# Changing a minibinder against Microbacterium acylphosphatase

The target is acylphosphatase from Microbacterium.

Target sequence: MRRVRVVVEGVVQGVGFRWSTARQAERRDVVGWVRNAGADRVEAELEGGSDAVDAVVDWMRQGPTGSRVDDIAIEEIAPTGATAFELRPSV

Starting binder: RRLRRRLRRFFDRHFGGGFDDRFVRYMERSLRRHAREFAEEEEYGDDREAYREMLREILLDILEYRFGRFGDEEERRALVDELVEELM

In silico complex, binder last:
Amino acid sequence: MRRVRVVVEGVVQGVGFRWSTARQAERRDVVGWVRNAGADRVEAELEGGSDAVDAVVDWMRQGPTGSRVDDIAIEEIAPTGATAFELRPSV
Amino acid sequence: RRLRRRLRRFFDRHFGGGFDDRFVRYMERSLRRHAREFAEEEEYGDDREAYREMLREILLDILEYRFGRFGDEEERRALVDELVEELM
């Protein structure tokens, strides 16, 4: 099991990024959470099999139609044993 | 077909009619795009509850982006839930 913290920055809010990320994660049995942060960021934590996590991260580099991902930061963190994928409130 | 008119009526009722046509058209295009993508997913099929959840999250995302975080989160979700029911 592998867990990452991901921050994407750009034109990434108002385009369905949270919904689309959750769909991608659930499709691949990746758990964690996603939220909008500030005016121009989406933050997530993704936990699952290494290949599944990589697939969701690779999708997040592109984002949904209408987005423009200008930057992505990825940090390896300790798995938490989470059991679901959650859409969190914006901060 | 009549989605744009329903959206305008909702916003007129809740925000006093100050919205320009570009915002309503943007929301309409975004909803139609996501509904199309939703219909193309084999796993969702005719799942009305999944469709409702999609509408809720897309609308919340757009409203927060356009207007910031008006009210508290519970108030925002209640307004979005009302719009979702209008569109369903």
């Amino acid at each position: 099991m592998r867990r990452v913290r991901v921050v994407v920055e750009g034109v990434v809010q108002g385009v369905g990024f949270r919904w689309s990320t959750a769909r991608q994660a659930e499709r691949r049995d990746v758990v964690g959470w996603v939220r909008n942060a500030g005016a121009d960021r989406v933050e997530a934590e993704l936990e699952g099999g290494s290949d599944a996590v990589d697939a969701v991260v690779d999708w997040m580099r592109q984002g949904p139609t209408g987005s423009r991902v200008d930057d992505i930061a990825i940090e390896e963190i300790a798995p938490t044993g989470a059991t679901a994928f959650e859409l969190r409130p914006s901060v | 077909r009549r989605l744009r008119r329903r959206l305008r009526r909702f916003f007129d009722r809740h925000f006093g009619g100050g919205f320009d046509d570009r915002f309503v058209r943007y929301m309409e295009r975004s909803l139609r795009r996501h509904a199309r993508e939703f219909a193309e997913e084999e796993e969702y099929g005719d799942d009305r509850e999944a469709y409702r959840e999609m509408l809720r999250e897309i609308l919340l995302d757009i409203l927060e982006y356009r207007f910031g975080r008006f009210g508290d989160e519970e108030e925002r979700r209640a307004l979005v839930d009302e719009l979702v029911e209008e569109l369903m």

Every structure and binding outcome described here is computed, not measured.

## V24F/Y26H/H34F/M54L

In the starting binder, Tyr26 hydrogen-bonds to the backbone of target Gly14, His34 grazes Val15, Gly16, Trp19 and Ser20, and Met54 packs against Trp19. Val24 makes no steady contact.

The predicted interaction suffers. His26 keeps the hydrogen bond, Leu54 still meets Trp19, and Phe34 packs against Val15, Gly16 and Trp19, while Phe24 stays off the target. Binder Glu53 loses its packing on Trp19, but the contacts do not clearly explain the decline. The starting binder remains the working design.

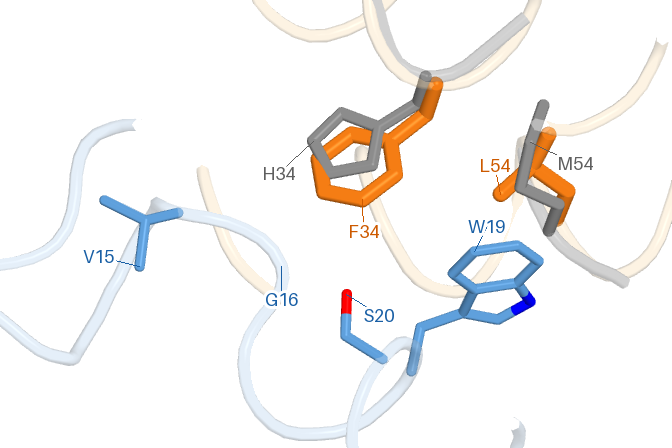
H34F and M54L beside target Val15, Gly16, Trp19 and Ser20, with old side chains gray, new ones orange and target residues blue. Dashes in these pictures mark polar contacts in a single prediction; some don't hold up in repeat predictions, and the text doesn't count them.

## E41M/A50V/Y65I/E73L

Binder Glu41, in a loop, brushes target Arg23, and Ala50 brushes Trp19. Tyr65 rests on Gln13 and Gly14, and Glu73 on Pro89.

Predicted affinity falls sharply relative to the working design. No reliable binding pose emerges, so the changes are dropped. Losing an acid near Arg23 may contribute, though any of the four could be responsible.

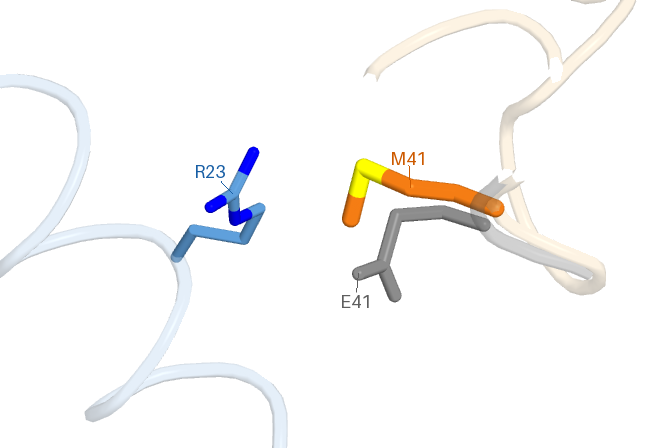
E41M near target Arg23, overlaid on the working design's pose.

## E37D/Y44L/E57S/E64D

Binder Glu37 lies at the edge of target Arg23 and Thr65, Tyr44 packs against Arg23, and Glu57 against Leu87. Glu64 forms a salt bridge with Arg18 and a hydrogen bond with Ser90.

The expectation is much weaker binding. The variant has no convincing placement on the target and is set aside. All four side chains become smaller, so together they may fall short of their partners.

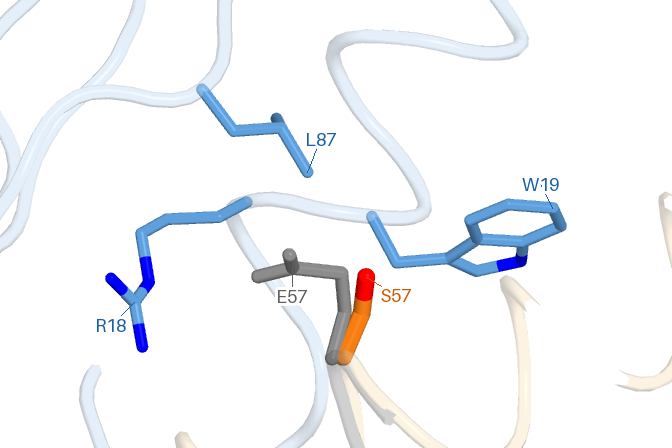
E57S with target Arg18, Trp19 and Leu87.

## H34F/M54L

Two of the first variant's changes return by themselves. Binder His34 skims the target's Val15 to Ser20 region, and Met54, on helix 3, lies against Trp19.

The modelled interaction suffers badly, with no dependable pose, and the pair is discarded. Branched leucine may fit less well than flexible methionine, or phenylalanine may lack a useful polar group. Why the pair fares better alongside V24F/Y26H is unclear.

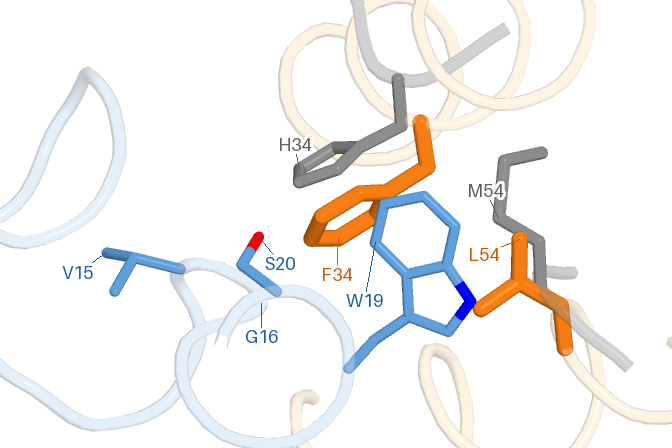
H34F and M54L with target Val15, Gly16, Trp19 and Ser20.

## F19V/H34Y

Binder Phe19 sits in a loop without steady target contact. His34, on helix 2, only grazes target Val15, Gly16, Trp19 and Ser20.

Predicted affinity rises, and this variant becomes the working design. Tyr34 packs against Val15, Gly16 and Trp19 and hydrogen-bonds to Ser20 and the Val15 backbone. Tyrosine offers phenylalanine's ring plus a hydroxyl, which probably suits this partly polar patch. Val19 stays off the target, but its contribution cannot be separated.

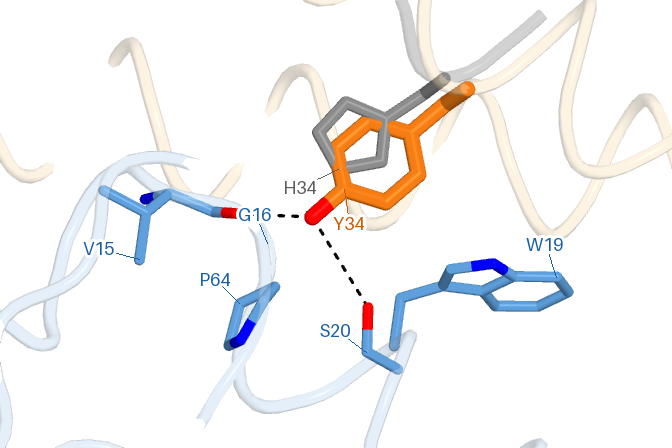
H34Y among target Val15, Gly16, Trp19, Ser20 and Pro64.

## Y34R/Y65A/R69S/E73K

Binder Tyr34 holds the contacts just described, and Tyr65 covers target Gln13 and Gly14. Arg69 now only brushes Ser90 and Val91, and Glu73 has no steady partner.

Binding is expected to weaken greatly. No trustworthy pose is found, and the working design stands. Removing two interface rings at once is a plausible cause.

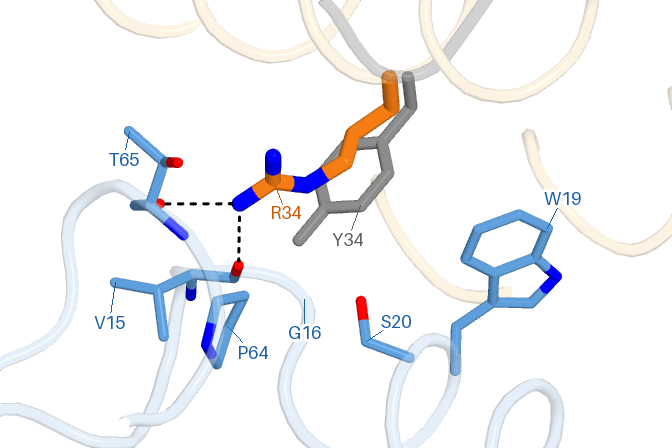
Y34R with target Val15, Gly16, Trp19 and Ser20.

## Y44I

The binder's loop residue Tyr44 originally packed against target Arg23, but has no steady contact in the working design.

The predicted interaction benefits, and this single change is kept. Ile44 packs against Arg23, while binder Phe38 gains packing on Trp19 and Arg69 on Val91. Arginine has a nonpolar stem beneath its charged tip, and compact isoleucine may fit along it, helping nearby helix 2 to settle.

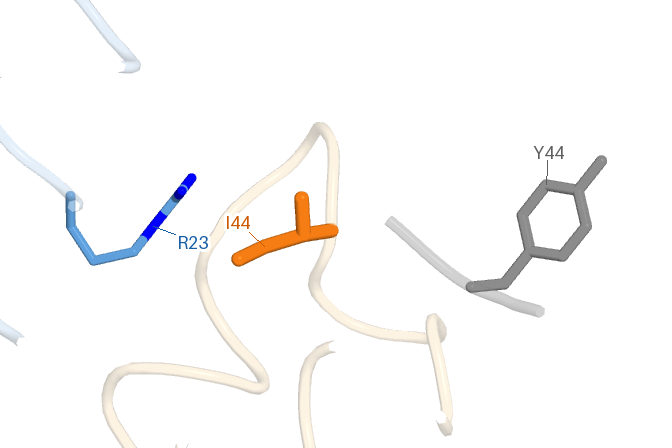
Y44I beside target Arg23, with the earlier binder overlaid on the variant's pose.

## Y26F/R33E

On helix 2, binder Tyr26 hydrogen-bonds to the target's Gly14 backbone, and Arg33 packs against Thr65.

Computed affinity drops steeply, so neither change is kept. Phe26, lacking a hydroxyl, loses the hydrogen bond and only skims Gly14. Glu33 packs against Thr65 and hydrogen-bonds to it, but binder Phe38 loses its packing on Trp19. The missing hydroxyl may matter, as may the charge reversal.

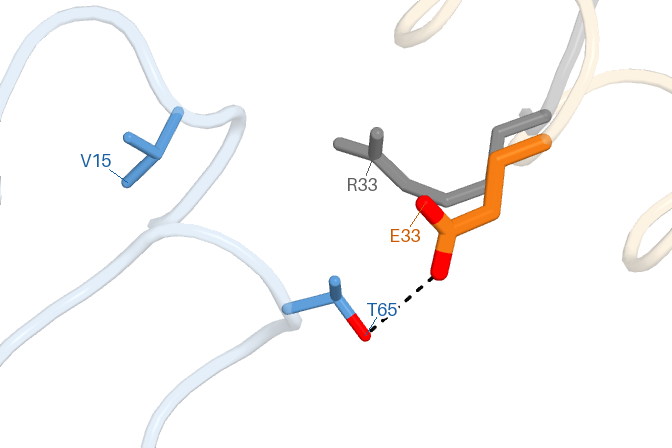
R33E near target Val15 and Thr65.

## M54K/E64R

Binder Met54 packs against target Trp19, and Glu64 hydrogen-bonds to Ser90.

The prediction is far weaker binding. The variant finds no reliable pose and is dropped. It puts a charge into a nonpolar contact and an arginine near target Arg18, either of which could be costly.

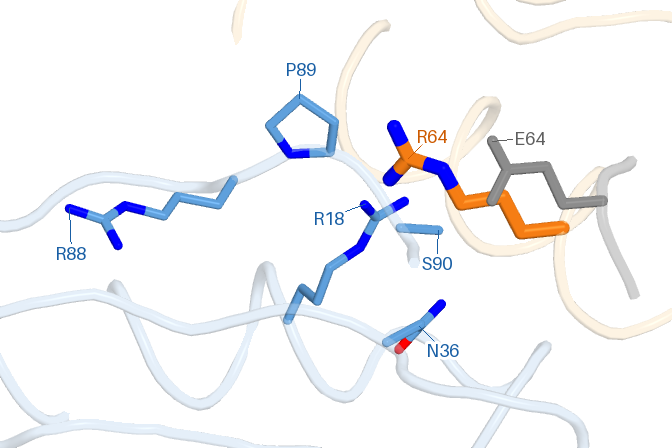
E64R near target Arg18, Asn36 and Ser90, overlaid on the working design's pose.

## Y65D/R69K

Binder Tyr65 lies on target Gln13 and Gly14. Arg69 packs against Val91 and hydrogen-bonds to its backbone.

The modelled interaction suffers severely, with no credible pose, and the working design is unchanged. Aspartate may be costly to shield from water here, and lysine offers fewer hydrogen-bonding options than arginine.

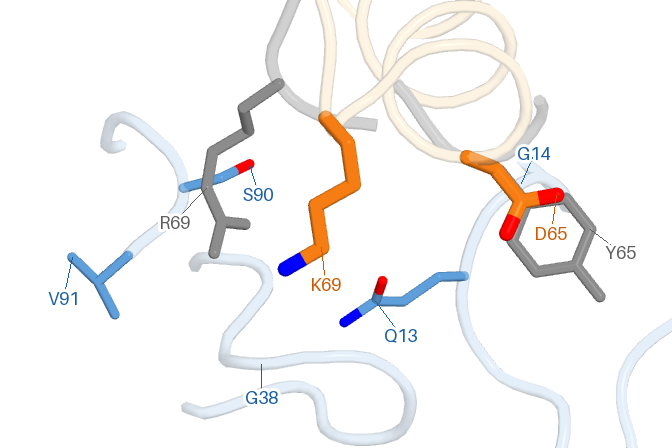
Y65D and R69K near target Gln13, Gly14, Ser90 and Val91, overlaid on the working design's pose.

## F38L/E57M/I58R/L60E

Binder Phe38 and Ile58 both pack against target Trp19. Glu57 forms a salt bridge with Arg18 and rests on Leu87, while Leu60 grazes Arg18.

Predicted affinity is much lower. The complex cannot be modelled with confidence, and the changes are discarded. They plausibly disturb both the nonpolar cover over Trp19 and the charge pairing with Arg18.

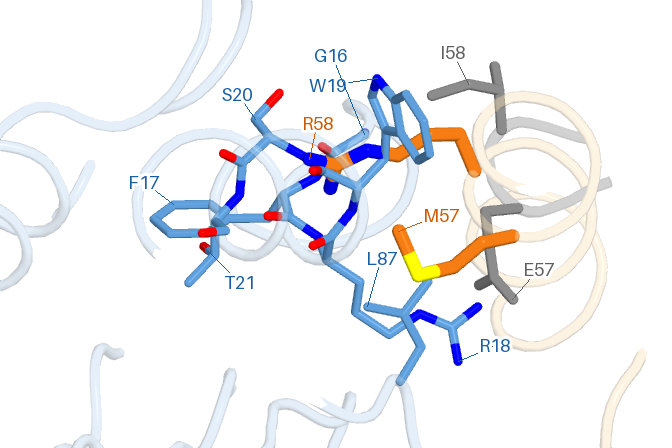
E57M and I58R around target Arg18, Trp19 and Leu87, overlaid on the working design's pose.

## E57Q/D61L

Binder Glu57 pairs with target Arg18. One helical turn along, Asp61 hydrogen-bonds to Asn36 and to the backbone of Gly14, Val15 and Gly16.

Binding is expected to be much weaker. No dependable pose remains, so both acids stay. A loop's backbone NH groups can cradle a carboxylate, and leucine cannot accept their hydrogen bonds. That is a likely cause, although glutamine also removes the charge facing Arg18.

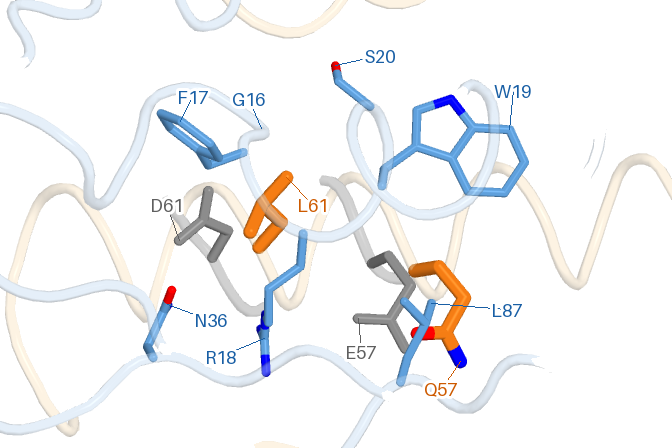
E57Q and D61L near target Gly16, Arg18 and Asn36, overlaid on the working design's pose.

## R33Q/F38M

Binder Arg33 packs against target Thr65, and Phe38 against Trp19.

The predicted interaction suffers greatly, and the variant is set aside. Gln33 and Met38 keep those same partners, and binder Glu64 gains a salt bridge with Arg18, but Ile44 loses its packing on Arg23. These shifts hardly explain so large a decline. Perhaps Arg33's charge or Phe38's rigid ring helps position helix 2.

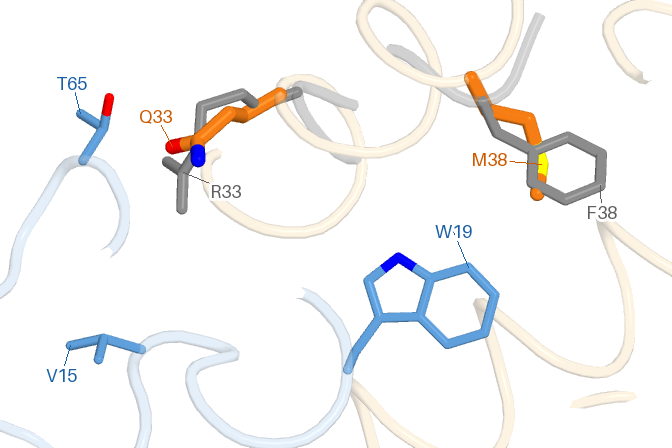
R33Q and F38M with target Val15, Trp19 and Thr65.

## F11L/L59A/E85D/L87I

These binder residues lie on helix 1 (Phe11), helix 3 (Leu59) and helix 4 (Glu85 and Leu87). None steadily touches the target.

Computed affinity increases, and all four changes enter the working design. The new residues make no steady target contact either, so the interface offers no explanation. They may adjust how the binder's own helices pack.

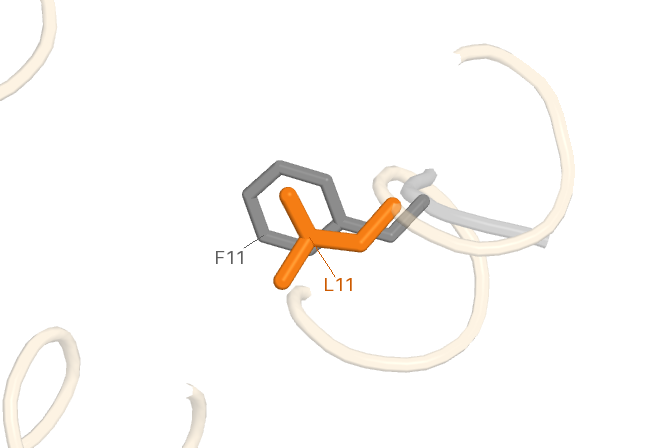
F11L, with no target residue close enough to be drawn.

## E53Q/E64D/Y65N/E73Y

Binder Glu53 brushes target Trp19, and Glu73 brushes Pro89. Glu64 hydrogen-bonds to Ser90, and Tyr65 packs against Gln13 and Gly14.

Predicted binding is about the same, so the working design stays. Gln53 and Tyr73 remain marginal, Asp64 only grazes Ser90, and Asn65 preserves the packing. Binder Arg69 gains a hydrogen bond to the Val91 backbone, while Glu57 loses packing on Arg18. In this combination, neither the ring at 65 nor the Ser90 hydrogen bond appears essential.

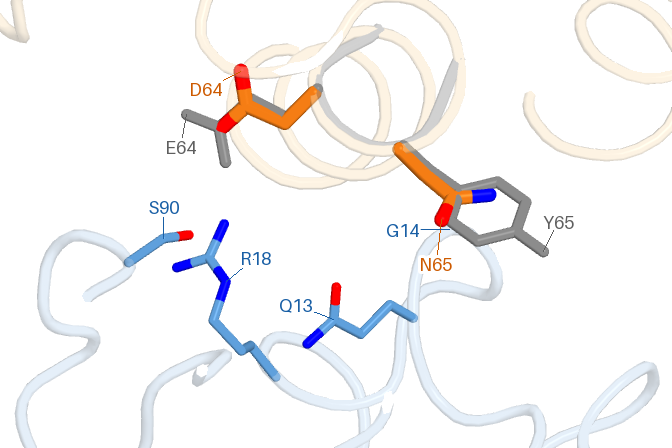
E64D and Y65N with target Gln13, Gly14, Arg18 and Ser90.

## Y26Q/R33Q/I58K/E64A

Binder Tyr26 and Glu64 hydrogen-bond to the target's Gly14 backbone and Ser90, respectively. Arg33 packs against Thr65, and Ile58 against Trp19.

The modelled interaction suffers heavily. There is no reliable pose, and the changes are dropped. As with I58R, a charge beside Trp19 is suspect, but three other contacts are altered too.

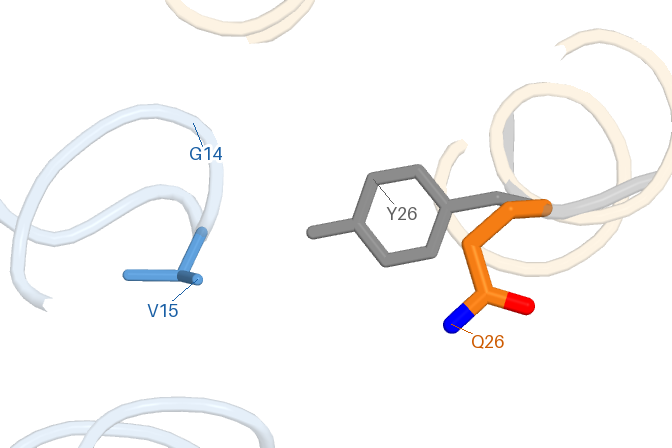
Y26Q near target Gly14 and Val15, overlaid on the working design's pose.

## The final design

The best design overall carries F11L/F19V/H34Y/Y44I/L59A/E85D/L87I. It has a confidently modelled interface and is predicted to bind far better than the starting binder.

Final sequence: RRLRRRLRRFLDRHFGGGVDDRFVRYMERSLRRYAREFAEEEEIGDDREAYREMLREIALDILEYRFGRFGDEEERRALVDELVDEIM

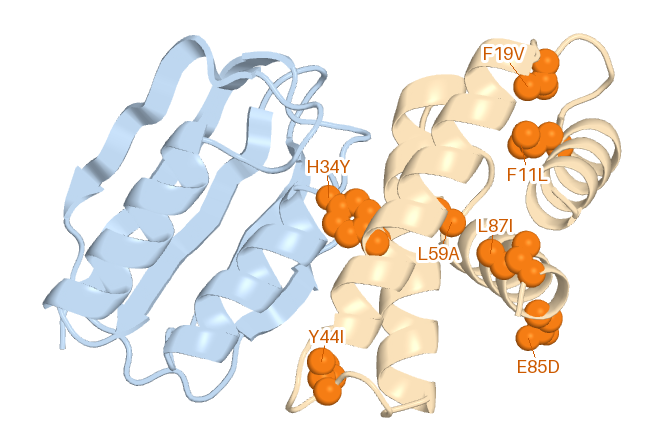
The final complex, with the target pale blue, the binder pale orange and side chains that differ from the start as orange spheres.

## What this target wants

The predictions favor surrounding target Trp19 with the binder's aromatic Tyr34 and Phe38 and nonpolar Met54 and Ile58. They also favor hydrogen-bonding partners for the target's Gly14 to Gly16 backbone: Asp61's carboxylate and the hydroxyls of Tyr26 and Tyr34, the last also reaching Ser20.

Target arginines are met by both charge and packing. In the final model, binder Glu57 pairs with Arg18, Glu41 pairs with Arg23 and Arg27, and compact Ile44 lies against Arg23. Binder Arg33 is best retained against Thr65. Positions 53, 64, 65 and 73 allow some variation, and changes away from the interface can help.

The predictions argue against positive charges at binder positions 54, 58 and 64, removing the acids at 57 and 61, and losing the hydroxyls at 26 and 34. These cautions are inferences from combined changes, since only Y44I is tested alone.